# Nanobody mutants against stonustoxin subunit beta

Target, stonustoxin subunit beta: MLVKEDQSRPDHPERFDHQDQVLCREGLTGRCYWEVERSGGVEIGVTYRGITRRGWGDDSRLGGNNKSWRLHCNDKGYTAWYNSSYTSIRLPPPVSTRVGVYVDRPAGSLSFYRVSPGVGGSSDTLTHIHTFWTTFTQEDLLPGFGFYGSGSSASLCGL

Starting nanobody binder, numbered sequentially: EVKLVESGGGLVQPGGSLRLSCAASGFTKTPIFMGWYRQTPGKQRDLVADIDAGGIINYGDSVKGRFTISRDNTKNTVYLQMNSLKPEDTAVYYCARATPRGFGLETYWGQGTQVTVSS

This is the structural model for those sequences.
């Protein structure tokens, strides 16, 4: 399912007024996993519902505040962001355009994986990129996406 | 056909050890996690231990320090080393394997293997 396209979605209370970001509507509970297929540079994130939706500041940017986390992704590598701090992650080839995201709310972890499709019927390979550790509150937690660069896109896989 | 086969259960004295194995076959996708749950009659299945795709391990509080989960991805098998067994560890132990379903997980279960800790 394409996440970024021309105006395909109605107005929604989760809309940001300035940031080029969208949030999924459904809250995450328990242990959740999803995969994102990207084209170009994208930011794949998770945020509490209460993130600020107004302005260009860090308070409204995924990974720019203490309410949200993001993985900045492109063909050169990954950068993990929380509260405006970051870690650069480089993985050996091959490059992949698919990222798996795993949230374990009871354990307090948010993990990102590079997903490399299996060859000749083999299983997909998951390579660990980064794990954020936190004590999740009871607030709703949502998947989110940010876009940078011309022509970037993201699709949710398996939905 | 997907299949999870547990082995290694049995009768053991308090303080003893057992090692459970769970071999997976027929699955085409990497699991998000695999592990062990246990159930006594009339109760829900409780987490014993699981290990996710990145190697992150969760243990139930009552088994921390006594049980160790491990895996061999080349054999598609997950193991549970159970040490210092107590009578309250008596249960049917089920292998669990979780695959994605929407933003949640679909969990597959084995048939279960009985562990009995008794003098």
């Amino acid at each position: 399912m394409l996440v970024k396209e021309d105006q395909s979605r109605p107005d929604h209370p989760e809309r940001f007024d300035h940031q080029d970001q969208v949030l999924c509507r459904e809250g995450l509970t328990g242990r959740c996993y999803w995969e994102v297929e990207r084209s170009g540079g994208v930011e794949i994130g998770v945020t509490y519902r209460g993130i600020t939706r107004r302005g260009w500041g860090d308070d409204s940017r995924l990974g720019g505040n203490n309410k949200s986390w993001r993985l900045h992704c492109n063909d050169k590598g990954y950068t993990a962001w929380y509260n405006s701090s970051y870690t650069s992650i480089r993985l050996p080839p091959p490059v992949s355009t698919r990222v798996g995201v795993y949230v374990d709310r009871p354990a307090g972890s948010l993990s990102f994986y590079r997903v490399s499709p299996g060859v000749g019927g083999s299983s997909d390979t998951l390579t660990h990129i980064h794990t954020f550790w936190t004590t999740f509150t009871q607030e709703d937690l949502l998947p989110g996406f940010g876009f940078y660069g011309s022509g970037s896109s993201a699709s949710l896989c398996g939905l | 056909e997907v299949k999870l086969v547990e082995s290694g259960g049995g009768l053991v004295q308090p303080g003893g050890s057992l090692r459970l194995s769970c071999a997976a076959s027929g699955f085409t996708k990497t699991p998000i996690f695999m592990g062990w749950y246990r159930q006594t009659p009339g109760k829900q299945r409780d987490l014993v231990a699981d290990i996710d795709a990145g190697g992150i391990i969760n243990y139930g509080d009552s088994v921390k320090g006594r049980f160790t989960i491990s895996r061999d991805n080349t054999k598609n098998t997950v193991y549970l080393q159970m040490n210092s067994l107590k009578p309250e560890d008596t249960a049917v132990y089920y292998c669990a394997r979780a695959t994605p379903r929407g933003f949640g997980l679909e969990t597959y279960w084995g048939q279960g293997t009985q562990v009995t800790v008794s003098s």

All structures and binding effects here are computed predictions rather than measurements.

## 1. Ile56Leu

In the starting design, the first template, binder Ile56 rests against target Thr131 and Trp133. Is predicted binding preserved with Ile56Leu?

Result: No, it is reduced. The mutant cannot be placed reliably, so contacts offer no explanation.

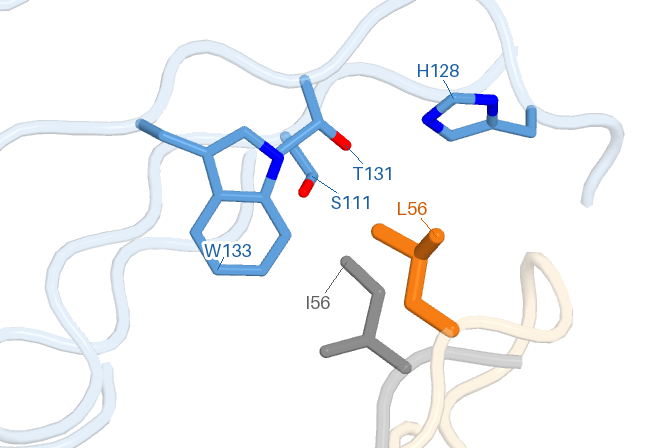
Ile56Leu (old side chain gray, new orange) with target Thr131 and Trp133 (blue). These views use one predicted model apiece and draw its polar contacts as dashes; some don't hold up in repeat predictions, and the text doesn't count them.

## 2. Asn58Ile and Leu105Asp

Binder Asn58 grazes target Arg31, Asp104 and Ala107, while binder Leu105 leans on that arginine. Do these mutations improve or worsen modelled binding?

Result: They worsen it. The pose is uncertain, and neither mutation can be blamed separately.

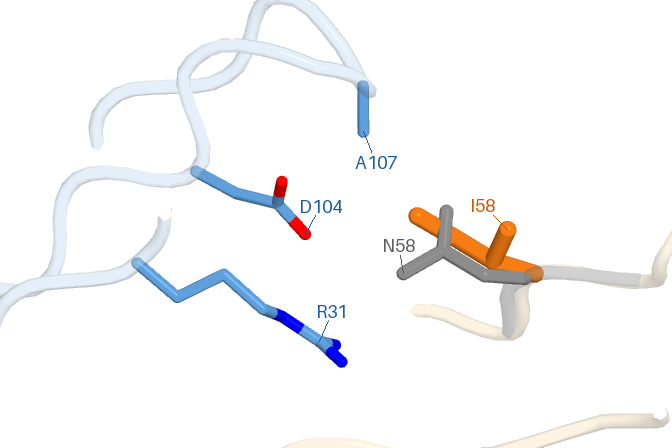
Asn58Ile, overlaid on the template's pose, with target Arg31, Asp104 and Ala107.

## 3. Thr30Pro

In CDR1, Thr30 hydrogen-bonds to the target's Asp124 backbone and touches its Leu126. Predicted gain, loss or no change from Thr30Pro?

Result: A large gain, making this the template. Pro30 packs against both residues, although the hydrogen bond goes and binder Ala53 leaves target Leu126. Proline may brace the loop in a suitable shape.

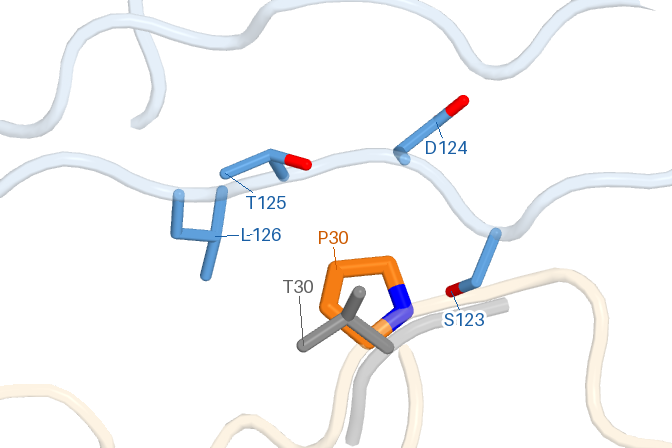
Thr30Pro with target Asp124 and Leu126.

## 4. Pro100Gly

In CDR3, Pro100 lies against target Tyr33. Is Pro100Gly expected to hurt or help binding?

Result: It helps, and joins the template. Gly100 only brushes target Tyr33, and binder Ala53 regains target Leu126. Removing the ring may let the loop settle better.

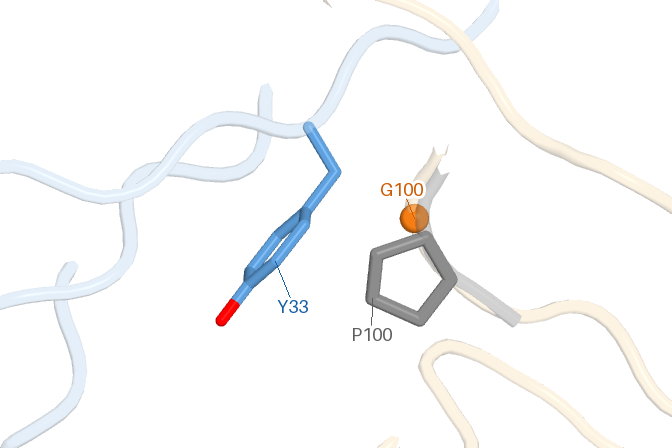
Pro100Gly with target Tyr33.

## 5. Thr28Lys and Ile32Phe

Binder Thr28 shares a backbone hydrogen bond with target Asp124; binder Ile32 meets target Tyr33 and Tyr102. Does this mutant preserve predicted binding?

Result: No, it falls sharply. Yet Lys28 adds a salt bridge to target Asp124, and Phe32 also reaches target Tyr113. These added contacts do not explain the loss.

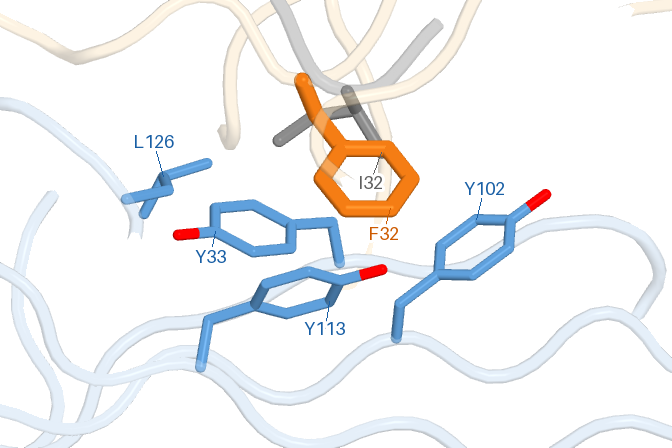
Ile32Phe with target Tyr33, Tyr102 and Tyr113.

## 6. Thr99Val and Gly100Pro

Binder Thr99 has no stable contact, and Gly100 skims target Tyr33. Does this pair improve or worsen computed binding?

Result: Neither; it looks neutral, and the template stays. Pro100 packs against target Tyr33, whose backbone hydrogen bond shifts from binder Phe103 to Gly104. Since proline earlier trails glycine, Val99 may compensate.

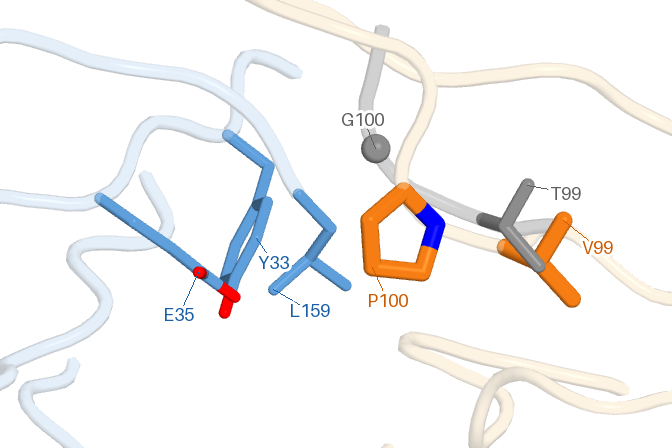
Thr99Val and Gly100Pro with target Tyr33, Glu35 and Leu159.

## 7. Phe27Tyr and Phe103Ala

Binder Phe27 grazes target Ser123. Binder Phe103 nestles among target Leu28, Trp34, Pro143, Leu156 and Leu159, and bonds backbone to backbone with target Tyr33. Gain, loss or no change in predicted binding?

Result: A large loss. Tyr27 stays peripheral, while Ala103 retains only target Leu159. Uncovering this hydrophobic patch is the likely cost, though neither mutation is tested alone.

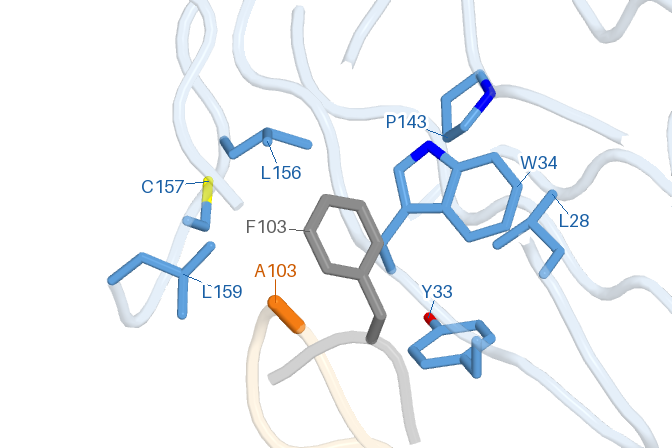
Phe103Ala with target Leu28, Trp34, Pro143, Leu156 and Leu159.

## 8. Asp50Tyr and Ile56Leu

In CDR2, Asp50 forms a salt bridge with target Arg31, and Ile56 touches target Trp133. Do these mutations hurt or help modelled binding?

Result: They hurt badly. Tyr50 trades the bridge for a hydrogen bond to target Asp104; Leu56 still meets target Trp133. The lost charge pair probably matters, but Ile56Leu is also unfavorable alone.

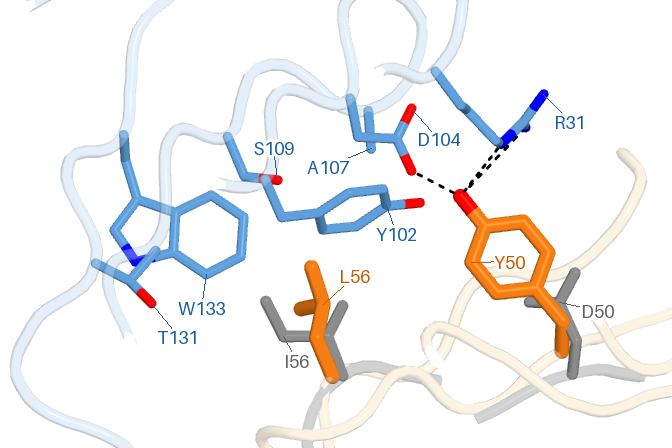
Asp50Tyr and Ile56Leu with target Arg31, Asp104 and Trp133.

## 9. Asp52Tyr

Asp52, in CDR2, sits against target Tyr102. Is predicted binding preserved with Asp52Tyr?

Result: No, it is greatly reduced. Tyr52 keeps the packing and adds hydrogen bonds to target Arg31 and Tyr102, so contacts alone give no reason. The ring may be too bulky here.

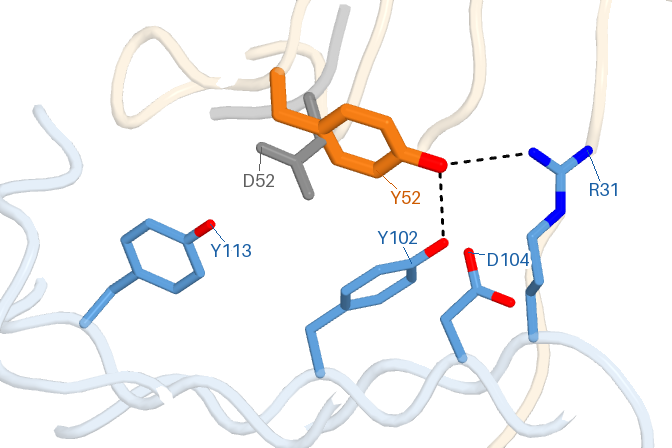
Asp52Tyr with target Arg31 and Tyr102.

## 10. Gly100Ile and Phe103Leu

Binder Gly100 brushes target Tyr33, while binder Phe103 covers the hydrophobic patch. Is this pair expected to improve or worsen binding?

Result: It worsens it. Ile100 contacts target Tyr33 and Glu35, but Leu103 keeps only target Leu156 and Leu159 and loses the backbone bond. Thinner coverage, bulk at 100 or both could be responsible.

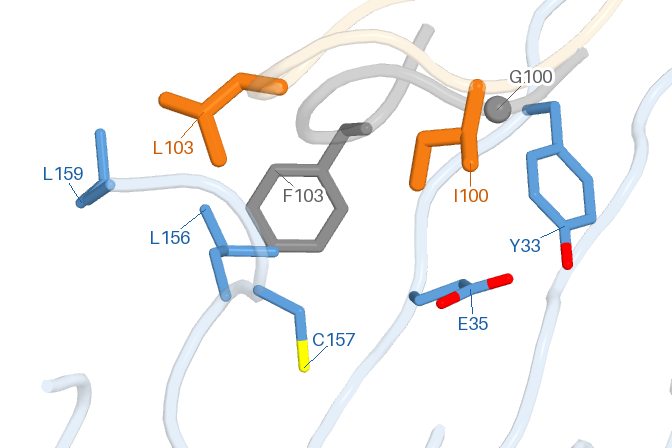
Gly100Ile and Phe103Leu with target Tyr33, Glu35, Leu156 and Leu159, the template overlaid on the mutant's pose.

## 11. Phe27His and Phe103Tyr

Binder Phe27 scarcely reaches target Ser123, whereas binder Phe103 spans target Trp34 and its nonpolar neighbors. Predicted gain, loss or no change?

Result: Loss. His27 remains marginal; Tyr103 keeps the backbone bond but packs only against target Trp34. Its hydroxyl may suit this greasy surface poorly, though His27 could contribute.

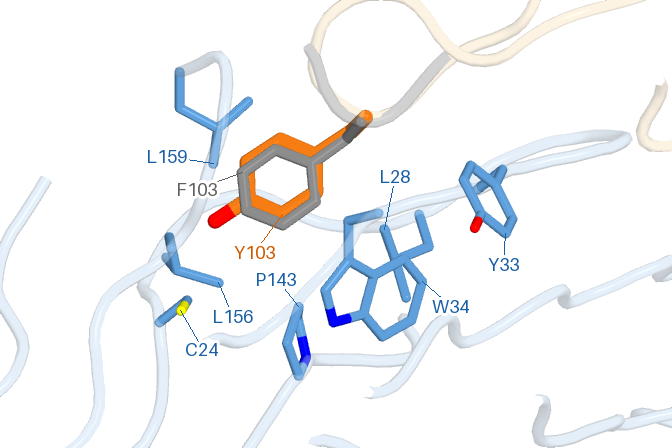
Phe103Tyr with target Leu28, Tyr33 and Trp34.

## 12. Asp52Leu and Gly100Pro

Binder Asp52 rests on target Tyr102, and binder Gly100 grazes target Tyr33. Do these mutations hurt or help computed binding?

Result: They hurt greatly. Both new residues pack against those same tyrosines, while target Tyr113 switches its hydrogen bond from the binder's Gly54 backbone to Ala53. CDR2 may shift unfavorably, though either mutation could carry a cost.

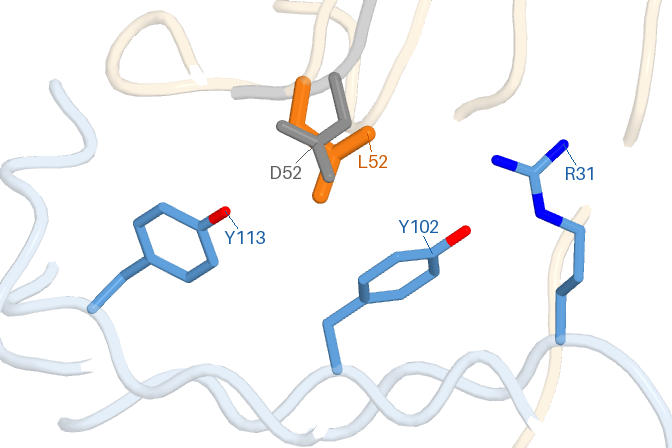
Asp52Leu with target Arg31, Tyr102 and Tyr113.

## 13. Pro30Ser and Gly104Arg

Binder Pro30 contacts target Asp124 and Leu126; binder Gly104 skims target Arg31 and Tyr33. Is modelled binding preserved in this mutant?

Result: Yes, essentially, and the template stays. Ser30 hydrogen-bonds to the target's Asp124 backbone and touches its Leu126; Arg104 only brushes target Glu26 and Tyr33. Thr30 has the same contacts as serine yet trails proline, so contacts leave this tie unexplained.

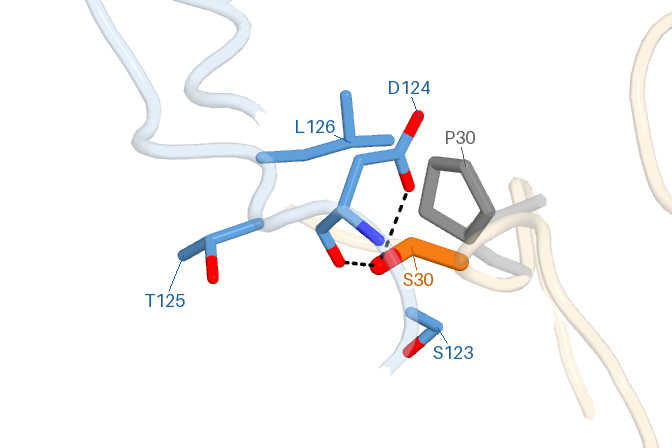
Pro30Ser with target Asp124 and Leu126.

## 14. Asp50Trp and Asn58Trp

Binder Asp50 pairs with target Arg31, and binder Asn58 lightly touches target Arg31 and Asp104. Do two tryptophans improve or worsen predicted binding?

Result: They worsen it severely. Trp50 makes only glancing contacts, and Trp58 meets target Ala107. The missing salt bridge and the added bulk are both plausible causes.

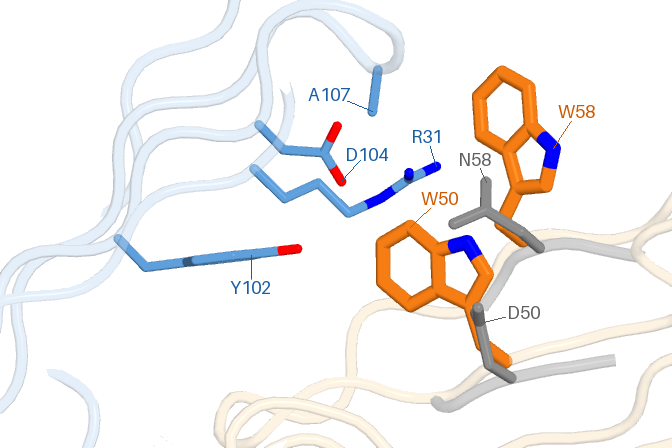
Asp50Trp and Asn58Trp with target Arg31, Tyr102, Asp104 and Ala107.

## 15. Asn58Arg and Arg101Lys

Binder Asn58 grazes target Arg31 and Asp104; Arg101, in CDR3, has no lasting contact. Gain, loss or no change in computed binding?

Result: Gain, and both mutations enter the template. Arg58 packs against target Arg31 despite their like charges, while Lys101 finds no steady partner. Packing may outweigh repulsion, but neither mutation can claim sole credit.

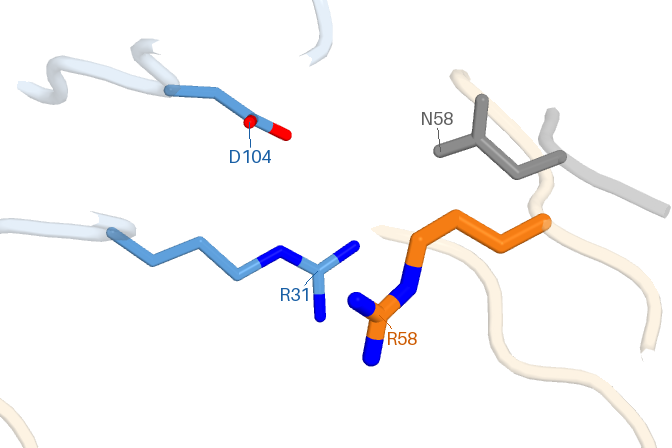
Asn58Arg with target Arg31 and Asp104.

## 16. Ile32Leu

Binder Ile32 lies against target Tyr33 and Tyr102. Is Ile32Leu predicted to hurt or help binding?

Result: It hurts greatly. Leu32 keeps target Tyr33 but loses Tyr102. With the Phe32 mutant also faring poorly, isoleucine's branching seems to matter beyond its hydrophobicity.

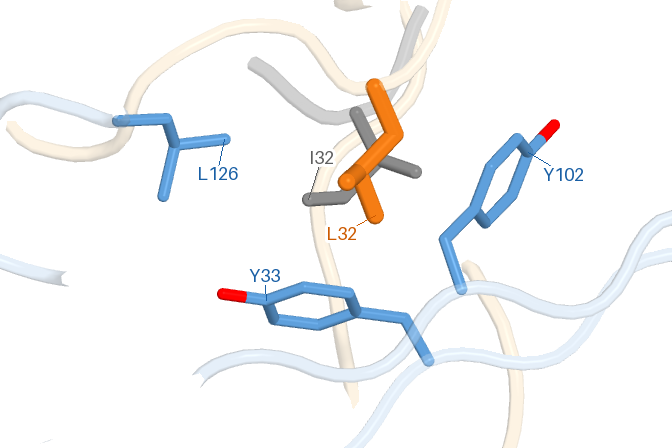
Ile32Leu with target Tyr33 and Tyr102.

## 17. Arg58Trp

Binder Arg58 leans on target Arg31. Is computed binding preserved with Arg58Trp?

Result: No, it drops steeply. Trp58 contacts target Ala107 instead, and binder Asp52 leaves target Tyr102. A rigid ring may fit poorly where a long, flexible chain can settle.

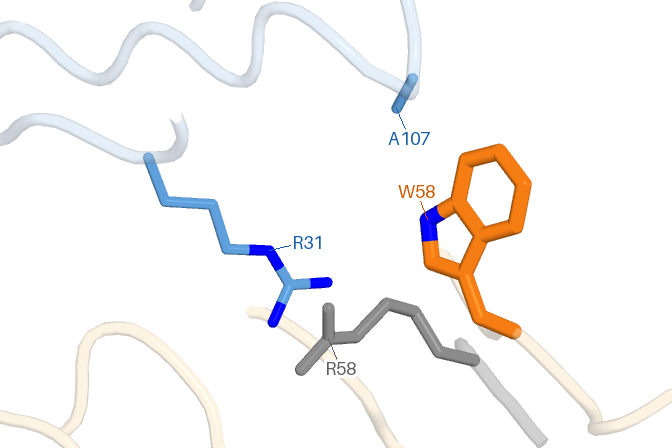
Arg58Trp with target Arg31 and Ala107.

## 18. Gly100Ala

Binder Gly100 makes only light contact with target Tyr33. Does Gly100Ala improve or worsen predicted binding?

Result: It worsens it sharply. Ala100 packs against target Tyr33, but binder Thr28 loses its backbone bond to target Asp124. Even a methyl group may shift the binder, although the neutral Thr99Val and Gly100Pro pair suggests that context matters.

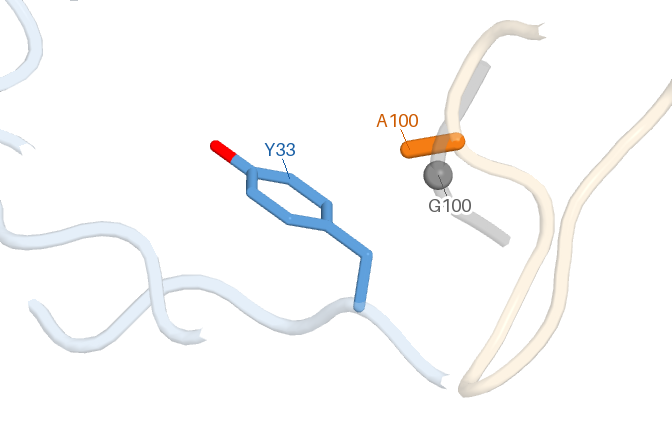
Gly100Ala with target Tyr33.

## What this target wants

The best design carries Thr30Pro, Asn58Arg, Pro100Gly and Arg101Lys. Its interface is confidently modelled, and it is predicted to bind far better than the start.

Final sequence: EVKLVESGGGLVQPGGSLRLSCAASGFTKPPIFMGWYRQTPGKQRDLVADIDAGGIIRYGDSVKGRFTISRDNTKNTVYLQMNSLKPEDTAVYYCARATGKGFGLETYWGQGTQVTVSS

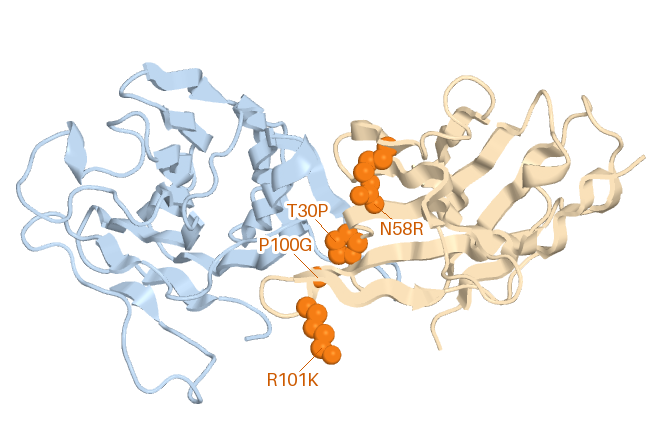
The final complex, target pale blue and binder pale orange, with mutated side chains as orange spheres.

In CDR3, the predictions favor phenylalanine at 103, covering the hydrophobic patch of target Leu28, Trp34, Pro143, Leu156 and Leu159 while its backbone bonds to target Tyr33. They prefer glycine at 100. In CDR1, they favor proline at 30 against target Asp124 and Leu126, and beta-branched isoleucine at 32 against target Tyr33 and Tyr102.

Around target Arg31, they favor an acidic partner at binder position 50, with packing from binder Phe33, Leu105 and Arg58, the last introduced together with Lys101. CDR2 also does best with compact Asp52, and with Ile56 against target Trp133.

The predictions argue against bulky rings at binder positions 32, 50, 52 and 58, leucine in place of Ile32 or Ile56, and smaller or more polar residues at 103, though several of these lessons rest on paired mutations. Fit appears to count for more than extra contacts.